# Binder swaps against an SRPBCC family protein

The target is an SRPBCC family protein from Betaproteobacteria.

Target sequence: MLTGSSCAAAAAPSAPLLVTRSIVVSAPADKVWKVVGNFGDMSYFSAAVKSTEIVSGRNNQPGAQRRITLKEGGVVVETLTARKERPYRLSYRMDESPLPVSNYRSTISVIPSGQDSKVTWSGQFNSRAAAEDGDQVAVKAITGLYDAGLASIKEVAER

Starting minibinder: MSRRRRRERRRRLEEIKKEAEEIFKNGGSSKEVFKQLYKLLSEGRKEEAQAAVEALLELYKKDPSMKEERRDLKGLLIVIILEQD

The predicted pose of the binder on its target:
């Protein structure tokens, strides 16, 4: 059971949405972590990200805030909430975004899998639009973002 | 891409822009505009959806009353561009 409202009563209380995507990367976990584990550097995600800047706090410390400029001109602002290297895990919340989500929290993890790594990107959020099609829009948006990001991580880490 | 195909694409873009303008002028909500955009995507018409979003961003350009719509259109544009076929 998720929260008590996520299954049946989404209309009355807004149940959070969950998206989890994974990819297998043919590289050891420590190499993959060098690509994704730097909160202040999203250059691996060149398909979507133009630049990344730490605008508050210290990079890679909880409370650090990054400003991400997207190639299409949008701005995402996110705050690091947890970062660990045992296991390789990076968690953050989204403070500002053009994406159709609110109350957004996300985690990226890198787990060894034999000679390879499994990278998992997981998000929990609500739709910014309360309409029936708004949930589908939010899920589609985050799913596409995670799949593109995971493909970018794979591309960079396997070089 | 042929000159004929580019003319047909431009004509379709103008048609979509006119529909969006009519919804706005007739008191239609931005929700109806976004519903049309999502229909294009559900039908696999990614290029048309992208062109429509870009046209709407230009239509709403620098309009303070459309700030949230511009934000949401920028977000949808990112989603469309990143969508895998």
């Amino acid at each position: 059971m998720l929260t008590g409202s996520s299954c049946a009563a989404a209309a009355a209380p807004s149940a959070p949405l969950l998206v989890t995507r994974s990819i297998v990367v043919s590289a050891p976990a420590d190499k993959v972590w060098k690509v994704v584990g730097n909160f202040g550097d999203m250059s691996y995600f060149s398909a979507a990200v133009k630049s990344t800047e730490i605008v508050s706090g210290r990079n890679n410390q909880p409370g650090a805030q990054r400003r991400i400029t997207l190639k299409e001109g949008g701005v995402v602002v996110e705050t690091l909430t947890a970062r660990k290297e045992r296991p390789y895990r990076l968690s953050y919340r989204m403070d500002e975004s053009p994406l159709p989500v609110s109350n957004y929290r996300s985690t990226i993890s890198v787990i060894p899998s034999g000679q390879d790594s499994k990278v998992t990107w997981s998000g929990q959020f609500n739709s910014r639009a309360a309409a029936e099609d708004g949930d589908q829009v939010a899920v589609k948006a985050i799913t596409g973002l995670y799949d593109a990001g995971l493909a970018s991580i794979k591309e960079v880490a396997e070089r | 891409m042929s000159r004929r195909r580019r003319r047909e694409r431009r004509r379709r873009l103008e048609e979509i822009k006119k529909e969006a303008e009519e919804i706005f002028k007739n008191g239609g909500s931005s929700k109806e505009v976004f519903k049309q955009l999502y229909k294009l995507l559900s039908e696999g018409r990614k290029e048309e959806a992208q062109a429509a979003v870009e046209a709407l961003l230009e239509l709403y350009k620098k309009d303070p009353s459309m700030k949230e719509e511009r934000r949401d259109l920028k977000g949808l544009l990112i989603v469309i561009i990143l969508e895998q076929d």

All structures and outcomes here are computed predictions, unverified by measurement.

## Arg71→Ala and Leu82→Lys

Problem: The starting design is the current lead and has no reliable pose, so its contacts are unknown. Do these swaps in binder helix 4 strengthen or weaken the complex?

Solution: They weaken it, by prediction. The mutant also lacks a reliable pose, leaving the cause open.

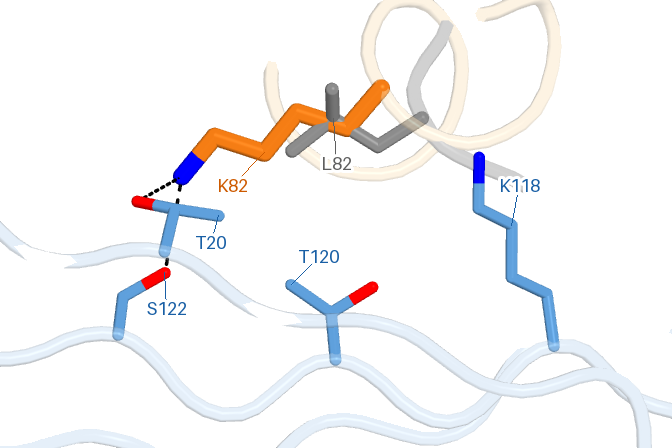
Leu82→Lys, with the old binder overlaid on the new pose, near target Thr20, Lys118, Thr120 and Ser122 (old side chain gray, new orange, target blue). Throughout, dashed lines are the polar contacts of just the one model drawn; the text goes by what most predictions agree on, which may be fewer bonds.

## Ser42→Ala

Problem: Ser42, in binder helix 2, has no known partner. What's the verdict on alanine?

Solution: Neutral. Predicted binding is about the same, and the pose stays uncertain.

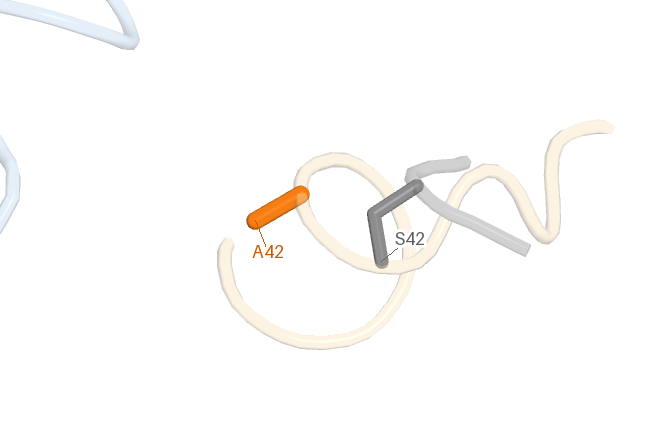
Ser42→Ala, with no target residue close enough to draw.

## Gly75→Ser

Problem: Gly75, in binder helix 4, has no established contacts. What's the binding verdict on serine?

Solution: Unfavorable: weaker predicted binding, with no dependable pose to explain it.

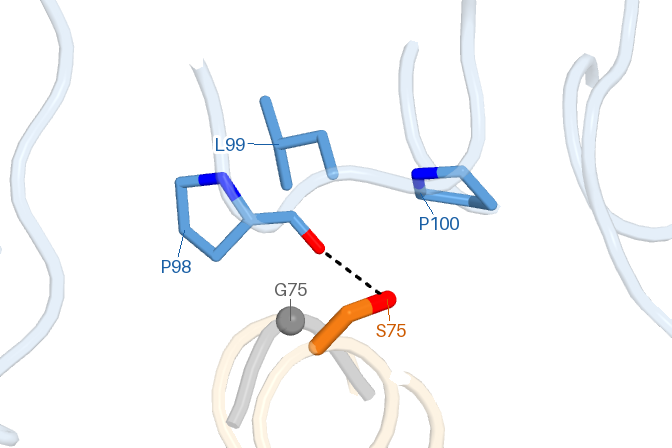
Gly75→Ser near target Pro98, Leu99 and Pro100.

## Tyr38→Phe and Val79→Leu

Problem: These residues, in binder helices 2 and 4, have unknown partners. Do the swaps strengthen or weaken the complex?

Solution: They are predicted to weaken it. Placement remains uncertain, and neither swap can be singled out.

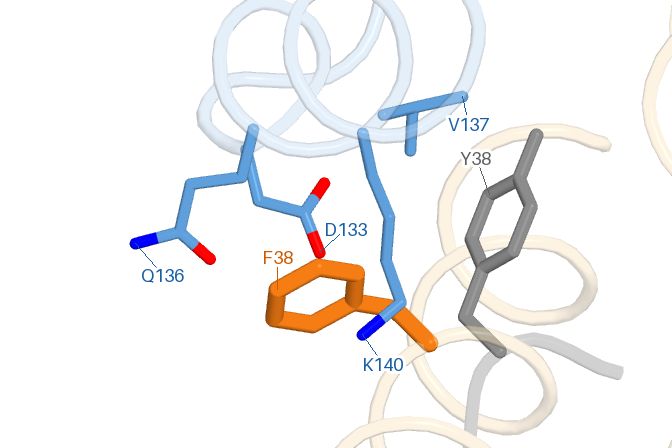
Tyr38→Phe near target Asp133, Gln136, Val137 and Lys140.

## Ile78→His

Problem: What Ile78 touches from binder helix 4 is unknown. What's the verdict on a more polar side chain?

Solution: Unfavorable, with weaker modelled binding and still no trustworthy contacts to interpret.

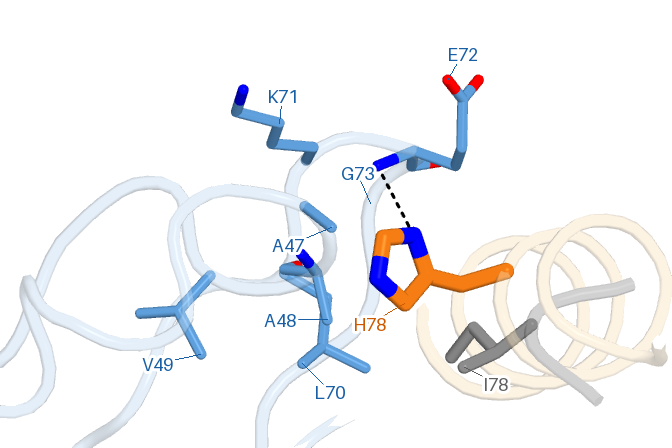
Ile78→His near target Ala47, Ala48, Leu70 and Glu72.

## Leu82→Lys

Problem: Binder Leu82 still has no known partner. What's the binding verdict on lysine alone?

Solution: Unfavorable: weaker predicted binding. No firm pose emerges, though a charge may be unwelcome here.

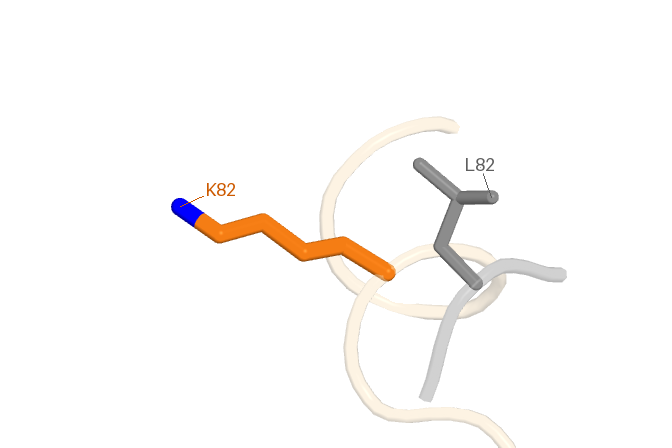
Leu82→Lys, with the old binder overlaid on the new pose and no target residue close enough to draw.

## Gly44→Asp and Leu82→Phe

Problem: Neither binder residue, loop Gly44 or helical Leu82, has defined contacts. Do these swaps strengthen or weaken the complex?

Solution: They strengthen it in the model, and this mutant becomes the current lead. A pose emerges with Phe82 against target Ala47, Ala48, Leu145 and Ala148, while Asp44 has no consistent partner. The ring plausibly fills a nonpolar patch, although the swaps are not tested separately.

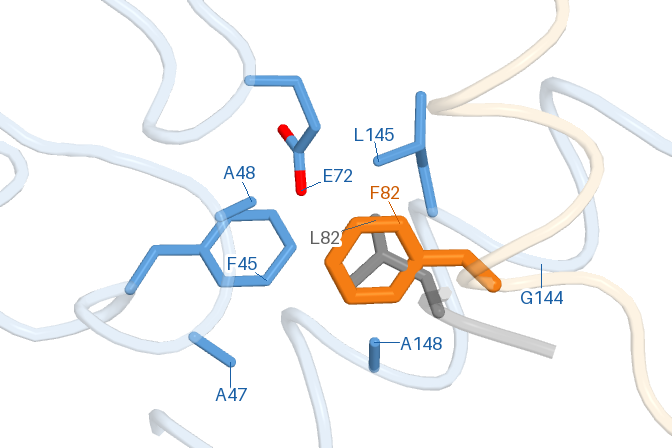
Leu82→Phe near target Ala47, Ala48, Leu145 and Ala148.

## Tyr38→His and Lys39→His

Problem: In binder helix 2, Tyr38 rests on target Ala129, Ala131 and Val137, and Lys39 grazes target Asp133. What's the verdict on two histidines?

Solution: Unfavorable, with much weaker predicted binding and no reliable pose. Histidine may cover tyrosine's patch poorly, but either swap could be responsible.

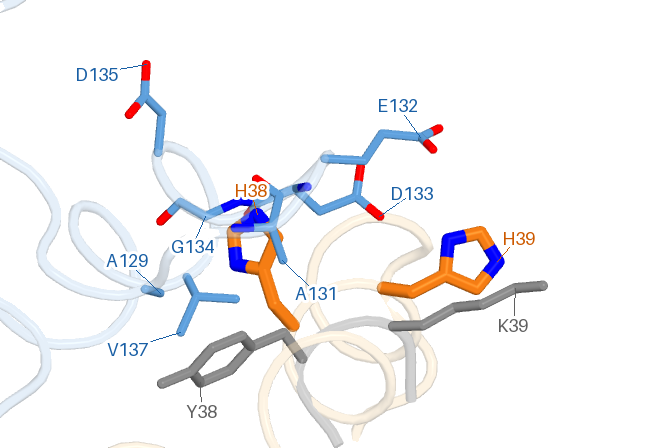
Tyr38→His and Lys39→His, overlaid on the earlier design's pose, near target Ala129, Ala131, Asp133 and Val137.

## Lys74→Ala

Problem: Lys74, in binder helix 4, lies against target Gly73. What's the binding verdict on alanine?

Solution: Unfavorable: weaker computed binding. Ala74 only brushes target Gly73 and Pro98, and binder Ser42 loses its packing on target Asp133. Lysine's long chain probably reaches a surface that a methyl group cannot cover.

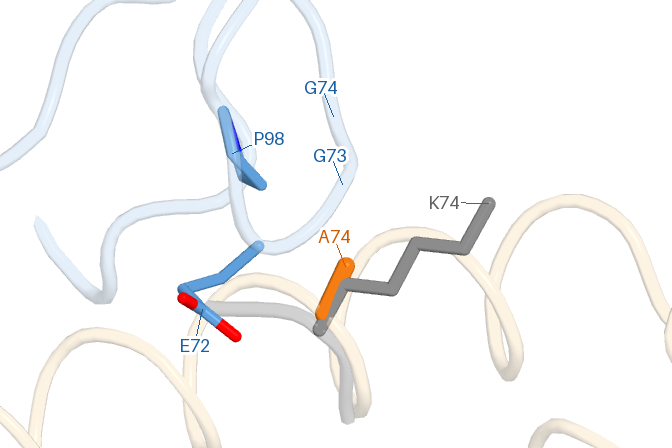
Lys74→Ala near target Gly73 and Pro98.

## Ile81→Lys

Problem: Ile81, in binder helix 4, presses on target Glu72. Does lysine strengthen or weaken the complex?

Solution: It is predicted to strengthen it greatly, and the mutant becomes the current lead. Lys81 keeps that packing, forms a salt bridge with Glu72 and hydrogen-bonds to the backbone of target Ala47. Its charged tip likely satisfies polar groups that isoleucine can only cover.

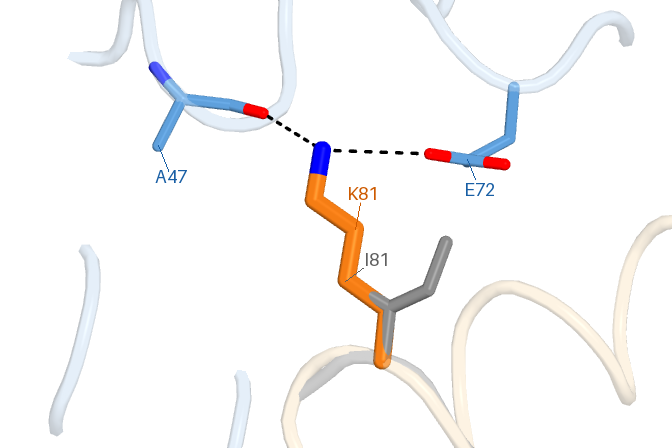
Ile81→Lys near target Ala47 and Glu72.

## Lys39→Asn and Val79→Leu

Problem: Binder Lys39 grazes target Asp133, and binder Val79 sits on target Pro100 and Ala141. What's the verdict on these swaps?

Solution: Unfavorable, with far weaker predicted binding. Asn39 skims target Ala131, and Leu79 keeps valine's partners. Elsewhere, binder Tyr38 loses target Asp133 and Gly134, and binder Leu41 loses target Val137. Extra bulk at 79 or the lost charge at 39 may displace helix 2.

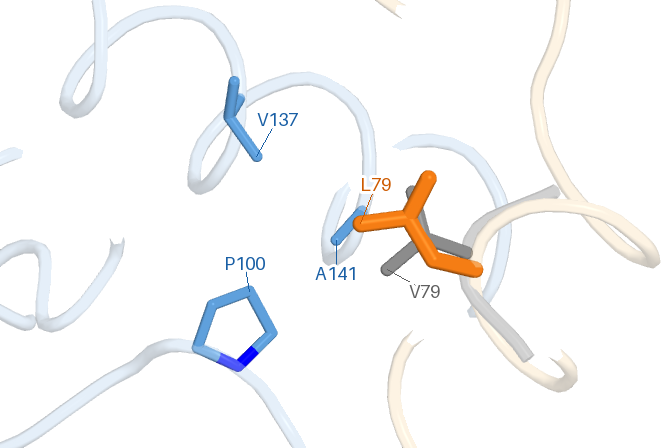
Val79→Leu near target Pro100, Val137 and Ala141.

## Tyr38→Phe and Asp72→Ala

Problem: Binder Tyr38 nestles among target Pro100, Ala129, Asp133, Gly134 and Val137. Asp72, in binder helix 4, forms a salt bridge with target Arg128. What's the binding verdict?

Solution: Unfavorable: much weaker modelled binding, and the pose becomes uncertain. Alanine cannot pair with arginine, and phenylalanine lacks tyrosine's hydroxyl; either loss could matter.

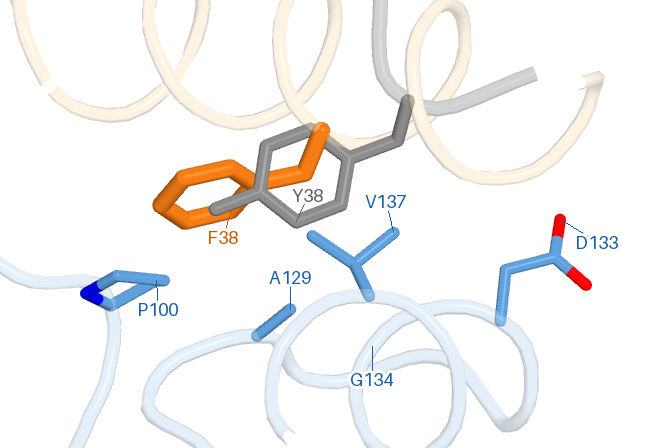
Tyr38→Phe near target Pro100, Ala129, Asp133, Gly134 and Val137.

## Leu41→Val and Lys81→Ile

Problem: Leu41, in binder helix 2, touches target Val137, and its backbone hydrogen-bonds to target Lys140. Binder Lys81 engages target Glu72 and Ala47. Do these swaps strengthen or weaken the complex?

Solution: They weaken it, by prediction. Val41 has no lasting contact, and Ile81 retains only the packing on Glu72. Binder Lys35 gains a backbone hydrogen bond to target Ala130, but binder Tyr38 loses target Asp133 and Gly134, and binder Ser42 loses its hydrogen bond to Asp133. Removing the helpful lysine probably contributes, and valine may be too short.

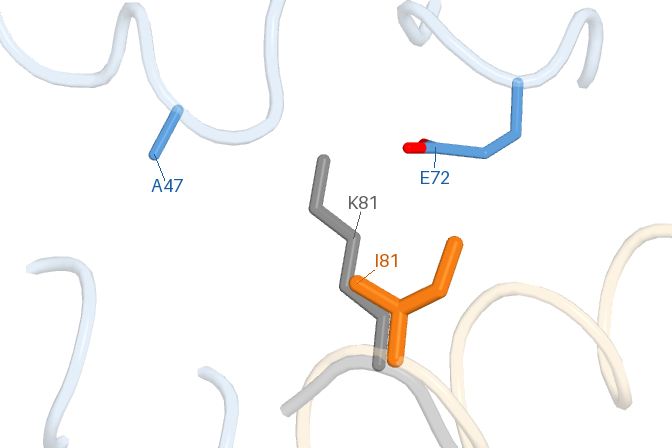
Lys81→Ile near target Ala47 and Glu72.

## Glu68→Asp and Phe82→Met

Problem: In binder helix 4, Glu68 has no regular partner, while Phe82 covers target Ala47, Ala48, Gly144, Leu145 and Ala148. What's the verdict?

Solution: Unfavorable, with far weaker predicted binding and no dependable pose. Flexible methionine may be a poor substitute for a flat ring, though Asp68 could share the blame.

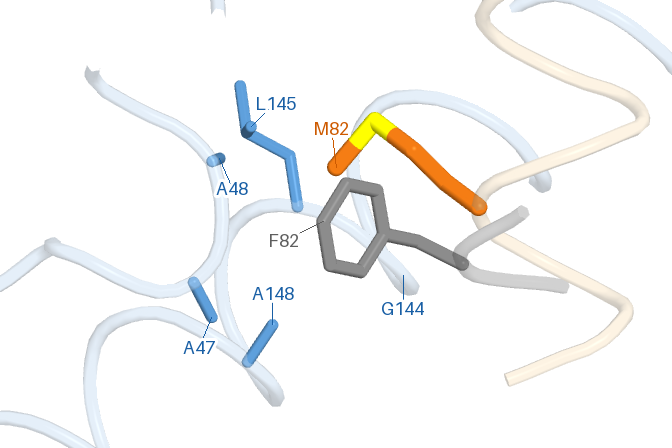
Phe82→Met near target Ala47, Ala48, Gly144, Leu145 and Ala148.

## Leu41→Ile and Ser42→Ala

Problem: Binder Leu41 contacts target Val137 and Lys140. Binder Ser42 lies against target Asp133 and Gln136, hydrogen-bonding to Asp133. What's the binding verdict?

Solution: Favorable: stronger predicted binding, making this mutant the current lead. Ile41 keeps Val137 but drops the bond to Lys140. Ala42 keeps serine's packing and trades the Asp133 bond for one from its own backbone to Gln136. Binder Lys74 also settles against target Gly73. Helix 2 may sit more snugly, but the credit is unclear: Ser42→Ala alone changes little in the starting design.

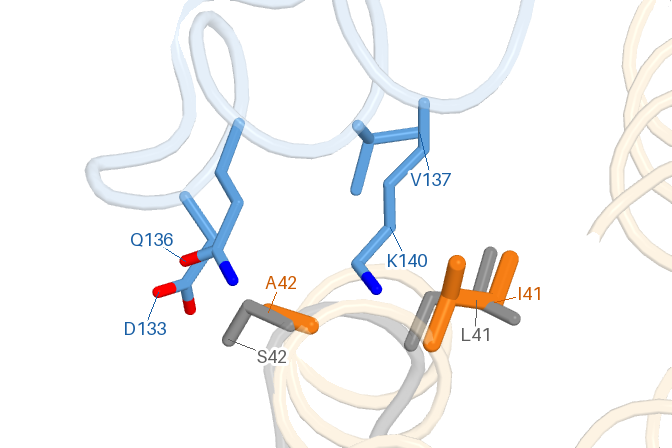
Leu41→Ile and Ser42→Ala near target Asp133, Gln136, Val137 and Lys140.

## Leu40→Ile and Ile78→Leu

Problem: Leu40, in binder helix 2, has no stable target contact. Binder Ile78 meets target Leu70, Glu72, Leu99 and Leu145. Do these swaps strengthen or weaken the complex?

Solution: They do neither, with predicted binding about level, so the current lead stays. Ile40 is likewise unengaged, and Leu78 keeps every partner except Leu145. Similar hydrophobic bulk seems to suffice.

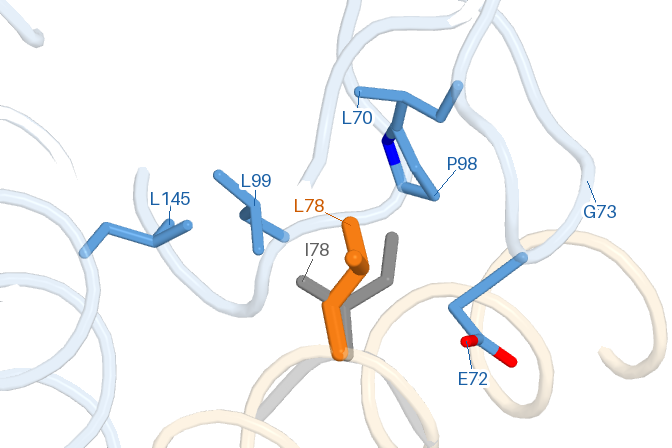
Ile78→Leu near target Leu70, Glu72, Leu99 and Leu145.

## What this target wants

The best design carries Leu41→Ile, Ser42→Ala, Gly44→Asp, Ile81→Lys and Leu82→Phe. It has a confidently modelled interface and is predicted to bind far better than the start.

Final sequence: MSRRRRRERRRRLEEIKKEAEEIFKNGGSSKEVFKQLYKLIAEDRKEEAQAAVEALLELYKKDPSMKEERRDLKGLLIVIKFEQD

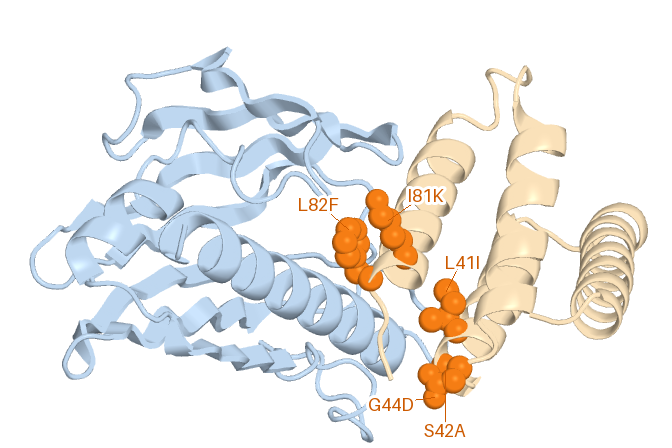
The final complex, with target pale blue, binder pale orange and side chains that differ from the start as orange spheres.

On binder helix 4, the predictions favor an aromatic ring at 82 for the nonpolar patch around target Ala48 and Leu145, isoleucine or leucine at 78, and valine at 79. They also favor lysine at 81 for target Glu72, the clearest gain from a single swap, and a long side chain at 74.

On binder helix 2, they favor Tyr38 and Ile41 against target Val137, with a small residue at 42. Acidic binder residues complete the modelled interface: Asp72 pairs with target Arg128, and Asp44 and Glu83 with target Lys140.

The predictions argue against Lys82, His78, Ser75 and Ala74 in the binder. Replacing Tyr38, Lys39, Asp72 or Phe82, enlarging Val79 or shortening residue 41 also looks risky, though that evidence comes only from paired swaps.